A nanobody against a DUF4468 domain-containing protein

The target was a DUF4468 domain-containing protein, or possibly one domain of it: MKRLLTFTLLVFLSLFAFAQQKPEPFGLKLGISTKEETMNVIAKEGGRVVDSGYKVIKGDVVNPNVEGVVVRRLPVDNLVSATFWFFKGKLYKIEYLFPLSMEKEEFYMVYEQLKKKYGNPRRYVRPYLADGIAEWNFGDVRMSLIAPWVSRSMYLIYEHTPTAREVERSDQEVFDKETAKPKRGL

The starting binder was a nanobody (VHH) of 122 residues: DVQLVESGGGSVQAGGSLRLSCAASGRTSDLNAMAWFRQAPGKEREFVVAIKRIGGSTSYADSVKGRFTISVDNAKDTVYLQMNSLKPEDTAVYYCAASQSFLLEAEDFAYWGLGTQVTVSS

The predicted pose of the binder on its target:
């Protein structure tokens, strides 16, 4: 009885430790939320769109499947701006921009908040004579805090990794189609 | 984790043309802006031109507008600077820079190349 109960409890605790909940900024689900839903959330939270457009592939050629929307005034402490990226109308990437001092205190402040909420990162490099990096994986979502050594800005990036791979393929398809307009095999 | 390598610098007579290239490698998928800056001897580094990954937006310094053209090949992660009607005042080391933001101040660019020399003779 005692050994069986202990084994069951350890397995149960291990399952909970591996089942970390994915980050959902403002309730948005990477790889699931639509552009319409995302824009409604932005408006509800008091955000202001300051730029938007299709992703540039080469010269004037854009990928019409990939849209970016740059937003200010979201209720995130010290946020300069947020960029929301959509593939075929679904949110797959969020990029937060924060100020970064020479002492890099902003990195440690945000890092400690993320660590408290999500646990230890898979990868951690403190910003000392090198780029600061903290990276978490939640199955199909990656969260990355990046403090470049020589920048006044740091970034918190949420990415749906399967969709990011689809975006890479879509970018390549658009590029190949544009370069193949003259017949290749003649 | 991003490296930038400039090429195409050299010497040219006033009125001539040069084309600079900047090849990016490493974690390039998160780059949202690329730019050219330049620095003449004894002067501060100055902005020349930038291009953003959204909608092909470009911003040129007034001193080069109409003479310089930036273009991008994101499939090769390469940025080009076509410099026409070159003047002696364009003599400088030209630096490629990249950022994960859409902000275009020098302080917002996290990654820098080592530069390529451009010399324009009278």
């Amino acid at each position: 009885m005692k050994r069986l109960l202990t084994f069951t409890l350890l397995v149960f605790l291990s399952l909970f430790a591996f089942a970390q909940q994915k980050p959902e900024p403002f309730g948005l689900k990477l790889g699931i939320s639509t552009k319409e839903e995302t824009m409604n959330v932005i408006a509800k939270e008091g955000g202001r769109v300051v730029d938007s457009g299709y992703k540039v592939i080469k010269g004037d050629v854009v990928n019409p499947n990939v849209e970016g929307v740059v937003v200010r005034r979201l209720p995130v402490d010290n946020l300069v701006s947020a960029t929301f990226w959509f593939f075929k109308g679904k949110l797959y990437k969020i990029e937060y921009l924060f100020p970064l001092s020479m002492e890099k205190e902003e990195f440690y402040m945000v890092y400690e908040q993320l660590k408290k909420k999500y646990g230890n990162p898979r990868r951690y490099v403190r910003p000392y004579l090198a780029d600061g990096i903290a990276e978490w994986n939640f199955g199909d979502v990656r969260m990355s805090l990046i403090a470049p050594w020589v920048s006044r800005s740091m970034y918190l990036i949420y990415e749906h990794t399967p969709t990011a791979r689809e975006v890479e393929r879509s970018d390549q398809e658009v590029f190949d189609k544009e370069t193949a307009k003259p017949k290749r095999g003649l | 984790d991003v490296q930038l390598v400039e090429s195409g610098g050299g010497s040219v007579q006033a009125g001539g043309s040069l084309r600079l290239s900047c090849a990016a490698s490493g974690r390039t998928s998160d780059l949202n802006a690329m730019a050219w800056f330049r620095q003449a001897p004894g002067k501060e580094r100055e902005f020349v031109v930038a291009i953003k990954r959204i909608g092909g937006s470009t911003s040129y310094a007034d001193s080069v507008k109409g003479r310089f053209t930036i273009s991008v090949d994101n499939a090769k992660d390469t940025v080009y600077l076509q410099m026409n009607s070159l003047k002696p005042e364009d003599t400088a080391v030209y630096y490629c820079a990249a950022s994960q933001s859409f902000l275009l101040e020098a302080e917002d660019f996290a990654y820098w190349g080592l530069g390529t020399q451009v010399t324009v003779s009278s």

The site lay mainly across the target's strands, which presented aromatic and aliphatic side chains such as W85, L97 and Y155 among charged ones such as K93 and E95. Loops around V56 and R152 bordered it. Residues are numbered sequentially along each chain, without an antibody numbering scheme. Every structure and binding effect here was computed, and none was measured.

Each candidate was made from the working design, the best one up to that point, and compared with it. At first that was the starting nanobody, which could not be placed on the target with confidence.

The first candidate was S101H/F102Y in the binder's CDR3, where neither original residue had contacts that could be trusted. Carrying these swaps, the binder was predicted to bind worse than the start. Its placement remained uncertain too, so there was no structural explanation to offer, and the pair was dropped.

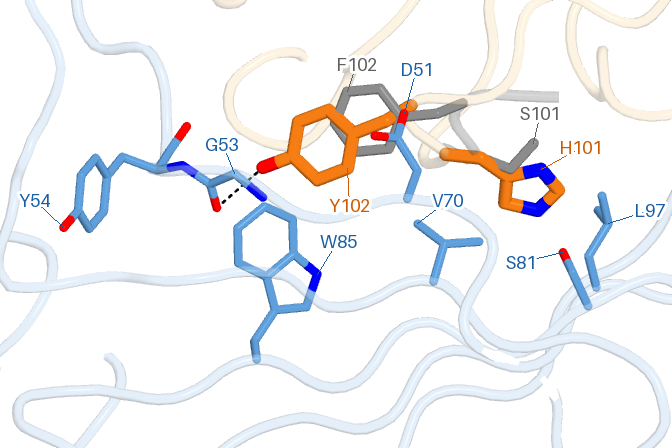
S101H/F102Y near target V70, W85 and L97, with the old binder laid onto the new pose, old side chains in gray, new ones in orange and target residues in blue. Dashes in these pictures mark polar contacts in a single prediction; the text follows the consensus of the predictions, so the two can differ.

F102W/L103F enlarged neighboring hydrophobic residues in the same loop, again with no known partners. Had it been adopted, the target would have been held more weakly, according to the prediction. Extra aromatic bulk produced no reliable pose, and neither swap could be blamed individually. The starting sequence stayed.

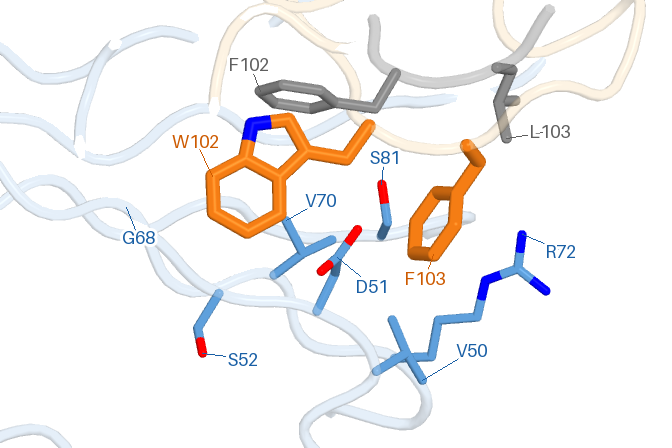
F102W/L103F with target V50, V70 and R72.

Next came I54L in CDR2, at an isoleucine whose contacts were likewise undefined. I54L was a predicted gain for binding and became the working design. The complex now had a credible pose, with the leucine lying against target D51, S52, G53, G68 and W85. Glycines leave a strand's backbone exposed, making a shallow floor beside the tryptophan. Leucine branches one carbon farther from the main chain than isoleucine does, and that shape probably fitted the floor better.

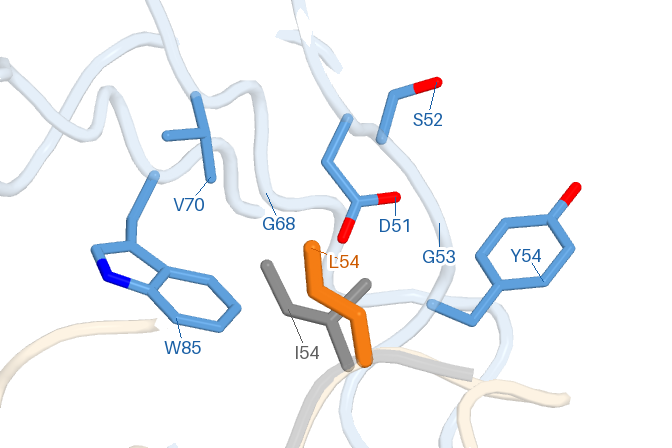
I54L with target D51, S52, G53, G68 and W85.

S99L replaced a CDR3 serine that only grazed target Y155. Placed in the working design, it shifted predicted binding very unfavorably and was discarded. The pose was no longer dependable. So light a contact hardly explains the loss, though a leucine may have lacked room or disturbed the loop's shape.

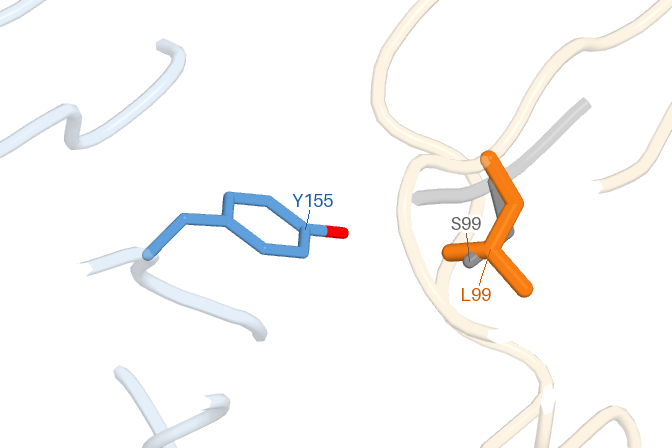
S99L beside target Y155.

S101I/Y111S changed two CDR3 residues, the serine resting on target L97 and the tyrosine brushing target P148. Carrying both, the binder was expected to bind far worse, and they were not kept. No convincing placement survived. Isoleucine could have crowded L97, or losing the tyrosine could have left the loop unsupported, but the pair did not distinguish these possibilities.

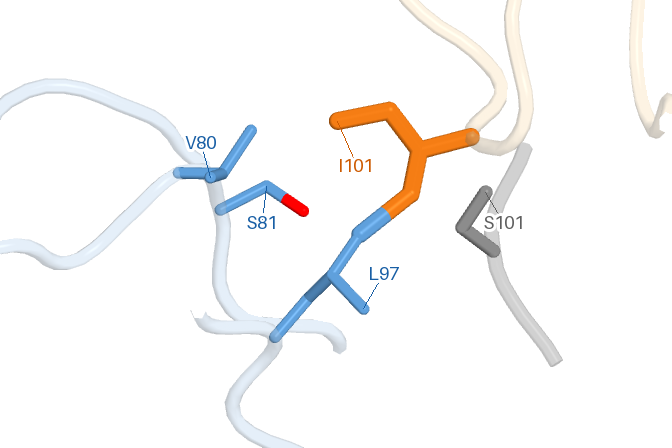
The S101I swap of this pair, with target V80, S81 and L97.

L54Y put an aromatic ring in place of the binder's leucine on the patch around target G53 and W85. Had it been adopted, the modelled hold on the target would have been much weaker, so leucine stayed. The binder lost its defined position, plausibly because a long, rigid phenol could not lie where the compact leucine had.

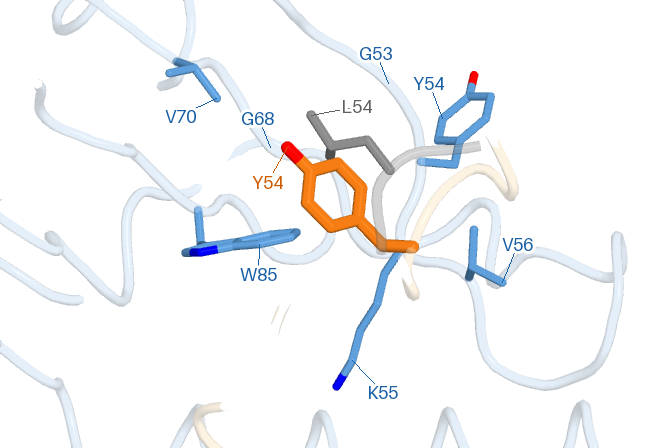
L54Y, laid onto the earlier pose, with target G53, Y54, V56 and W85.

E107N shortened and neutralized a CDR3 glutamate that lay against target R152. The swap was a predicted loss for binding and was set aside. With the pose uncertain, no new contacts could be assigned. My guess is that asparagine offered too little surface to the arginine's long side chain.

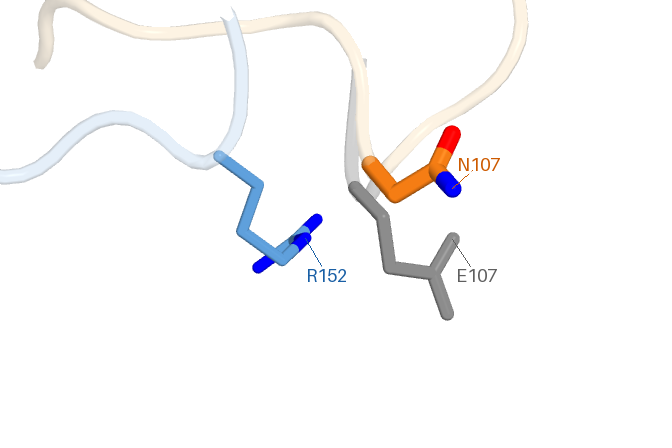
E107N beside target R152.

Q100M exchanged the CDR3 glutamine resting on target Y155 for a residue of similar length. In the working design, it shifted computed binding favorably and was carried forward. The methionine kept Y155 and also reached target I146. A flexible thioether suits such aromatic and aliphatic neighbors, and is probably cheaper to bury than an amide, which needs hydrogen-bond partners.

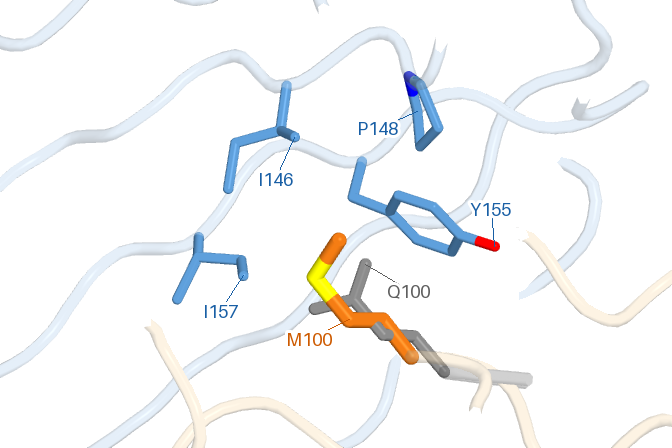
Q100M with target I146, P148, Y155 and I157.

S101M introduced a methionine one position along, where the binder's serine touched target L97. Carrying it, the binder was predicted to bind far worse, and the working design was unchanged. The complex could no longer be modelled reliably. Since this swap came alone, it suggested that position 101 had little room for a long side chain, even with a hydrophobic neighbor.

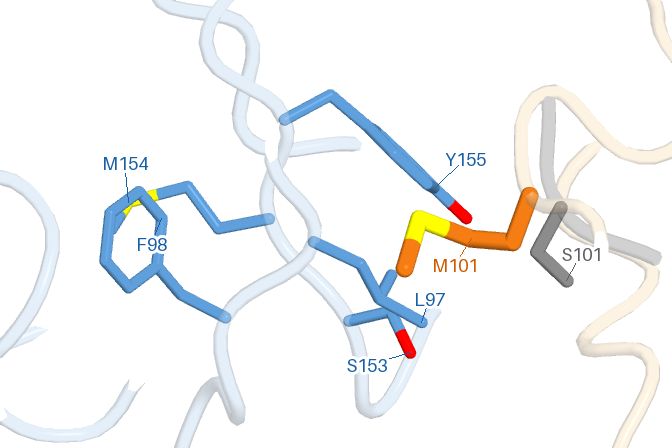
S101M, laid onto the earlier pose, with target L97, S153 and Y155.

K52W replaced a CDR2 lysine that made only glancing contact with target D51 and V56. Had it been adopted, the target would have been held far more weakly by prediction, so it was rejected. No trustworthy pose remained. The lysine's sparse contacts do not account for this, although an indole might have distorted the loop that presents binder L54.

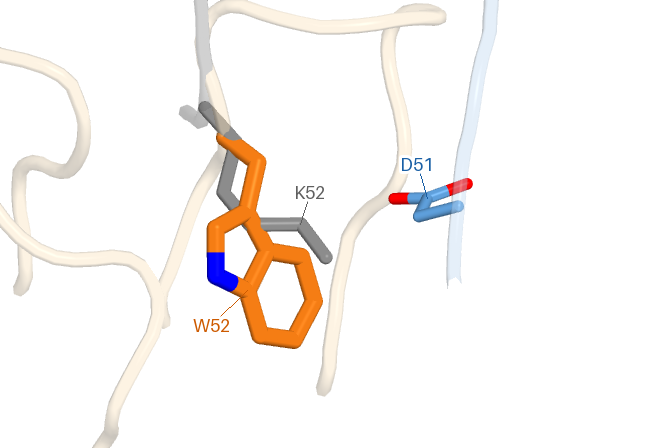
K52W beside target D51.

D30N removed a charge in CDR1. The aspartate formed a salt bridge with target K93 and leaned on I157, but it also sat close to the target's acidic E95 and E159. D30N was a computed gain for binding and joined the working design. The asparagine hydrogen-bonded to K93 and stayed against I157, so relief from repulsion probably outweighed the lost salt bridge.

Other contacts moved as well. In the binder's framework, V72 gained a main-chain hydrogen bond with target G59, and N74 bonded to the backbone of target V56. Binder E107 lost a salt bridge with target R152, binder Y111 left target P148, and binder R27 came near the similarly charged target R123.

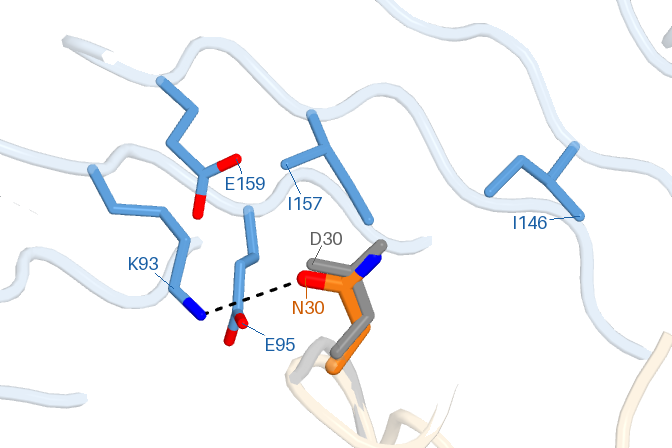
D30N with target K93, E95, I157 and E159.

N32R/G55E altered CDR1 and CDR2 together. Binder N32 had hydrogen-bonded to target E95, while binder G55 paired its backbone with that of target Y54. Placed in the working design, the swaps shifted predicted binding sharply for the worse and were abandoned. The pose became unreliable. Arginine might have been too long to pair with E95, or the CDR2 turn might have needed glycine's flexibility, and either could have been enough.

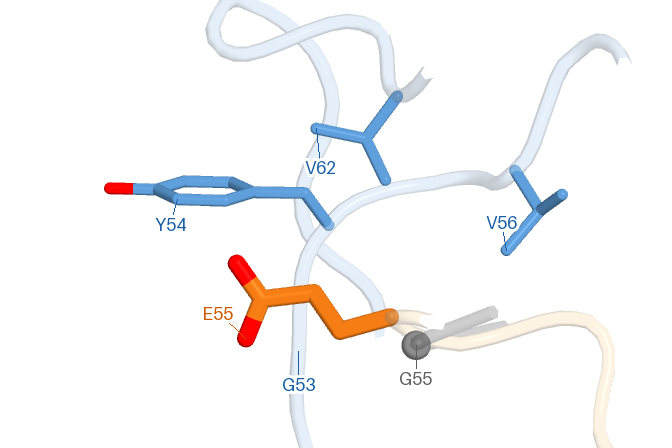
The G55E swap of this pair, with target G53, Y54 and V56.

S101T added a methyl group to the binder's serine, which by then touched both target L97 and Y155. Carrying it, the binder was expected to bind worse, so serine remained. The threonine kept both neighbors, but binder D108 lost its hydrogen bond to target S153, and binder R27 approached target R142, another like charge. Even this small addition seems to have nudged CDR3 out of its preferred seat.

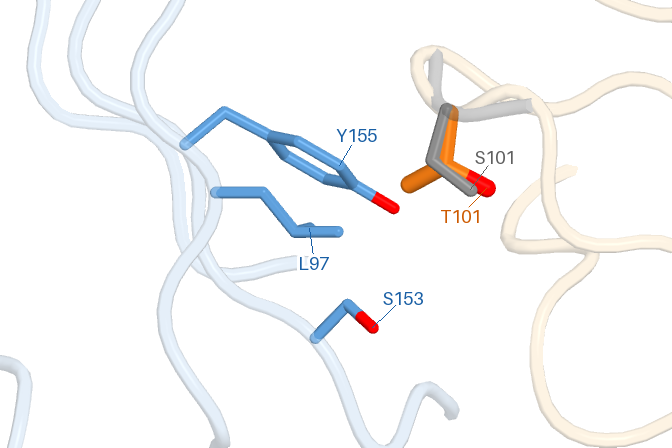
S101T with target L97, S153 and Y155.

R53F/E107H replaced a charged residue in each of CDR2 and CDR3. The arginine made a main-chain hydrogen bond with target V56, and the glutamate made one with target R152 while also lying against it. With the pair adopted, the target was predicted to be held more tightly, and this became the working design. All those contacts persisted, and the backbone of H107 added a hydrogen bond to target S151. Histidine may give the arginine a broader surface than asparagine could, but the phenylalanine's contacts showed no clear advantage, and the credit could not be divided.

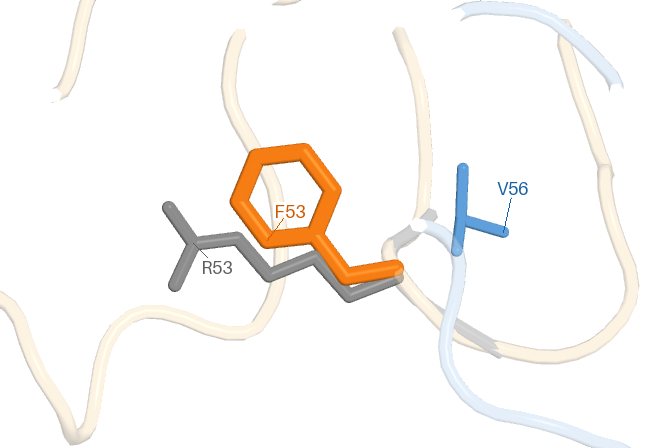
The R53F swap of this pair, beside target V56.

L54N substituted a polar residue of similar shape for the binder's leucine, still seated by target G53, G68 and W85. It was a large predicted loss for binding and was not retained. The binder again had no secure placement. Taken with the isoleucine and tyrosine results, this suggested that the patch needed both leucine's shape and its nonpolar character.

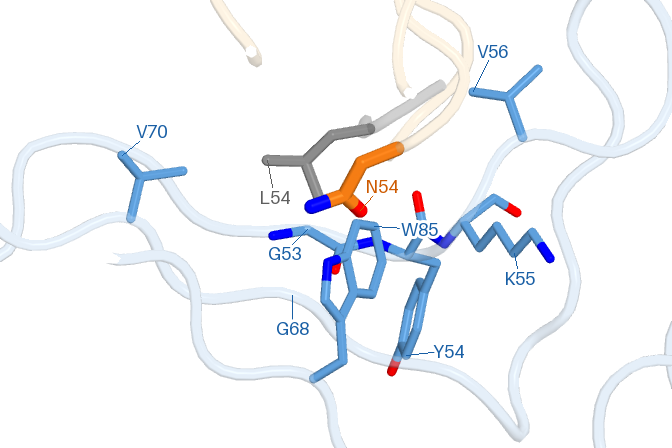
L54N, laid onto the earlier pose, with target G53, G68, V70 and W85.

S101G/F109M changed the CDR3 serine lying against target L97 and Y155, along with a phenylalanine that skimmed target V150 and S151. Placed in the working design, the pair shifted modelled binding favorably and was kept. The glycine backbone hydrogen-bonded to Y155, while the methionine remained as peripheral as the phenylalanine had been. Binder M100 now reached target P148 and the backbone of binder D108 bonded to target S151, although binder N30 lost its bond to target K93. Removing the side chain may have let CDR3 settle closer, consistent with the larger residues tried at 101, but glycine was never tested alone.

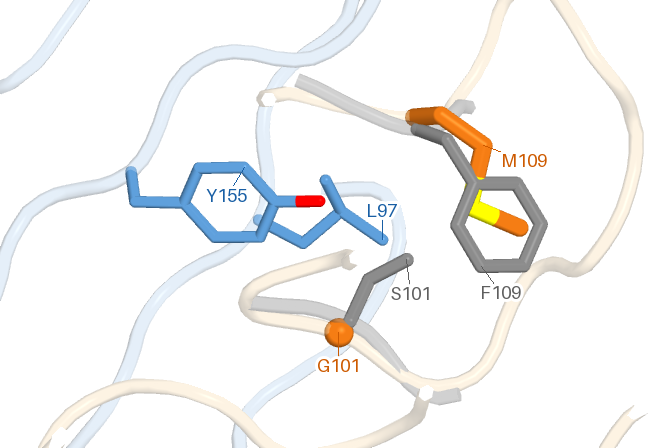
S101G/F109M with target L97 and Y155.

L54G/M109Y removed the binder's side chain from the patch by target W85 and put a ring where methionine lightly touched target V150 and S151. Carrying these swaps, the binder was predicted to bind far worse, and they were dropped. The pose lost its definition. Vacating the leucine's patch is the likelier cause, given the other swaps at 54, though the tyrosine may have contributed.

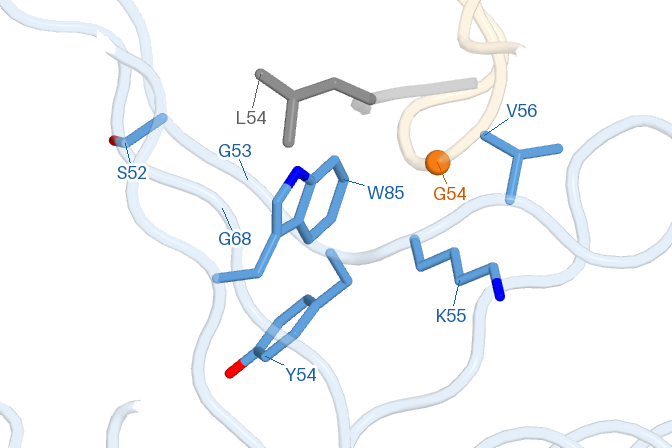
The L54G swap of this pair, laid onto the earlier pose, with target S52, G53, G68 and W85.

The best design overall therefore carried D30N/R53F/I54L/Q100M/S101G/E107H/F109M. It was predicted to bind far better than the start, with a confidently modelled interface, and its sequence was: DVQLVESGGGSVQAGGSLRLSCAASGRTSNLNAMAWFRQAPGKEREFVVAIKFLGGSTSYADSVKGRFTISVDNAKDTVYLQMNSLKPEDTAVYYCAASMGFLLEAHDMAYWGLGTQVTVSS

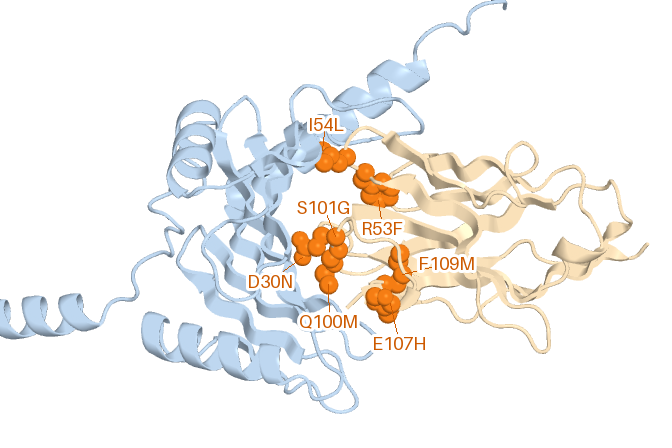
The final complex, with the target in pale blue, the binder in pale orange and side chains that differ from the start as orange spheres.

For this target, the predictions favor a leucine at binder position 54, covering target G53 and G68 beside W85. Around it, the main chain of binder F53, G55 and V72 bonded to target V56, Y54 and G59, respectively. In CDR3 they favor a flexible hydrophobe at 100 against target I146, P148 and Y155, followed by a very small residue at 101. Binder F102 covered target V70 and T83, and binder L103 covered target L97, while binder H107 and D108 engaged the target's S151 to S153 stretch. In CDR1 they favor a neutral amide at 30 near target E95 and E159, with binder N32 retained as a hydrogen-bond partner for E95.

The predictions argue against bulk at binder positions 52, 99 and 101, an aromatic, polar or beta-branched residue at 54, an asparagine at 107, and a negative charge at 30. A side chain's slight contact with the target was no assurance that it could be enlarged safely.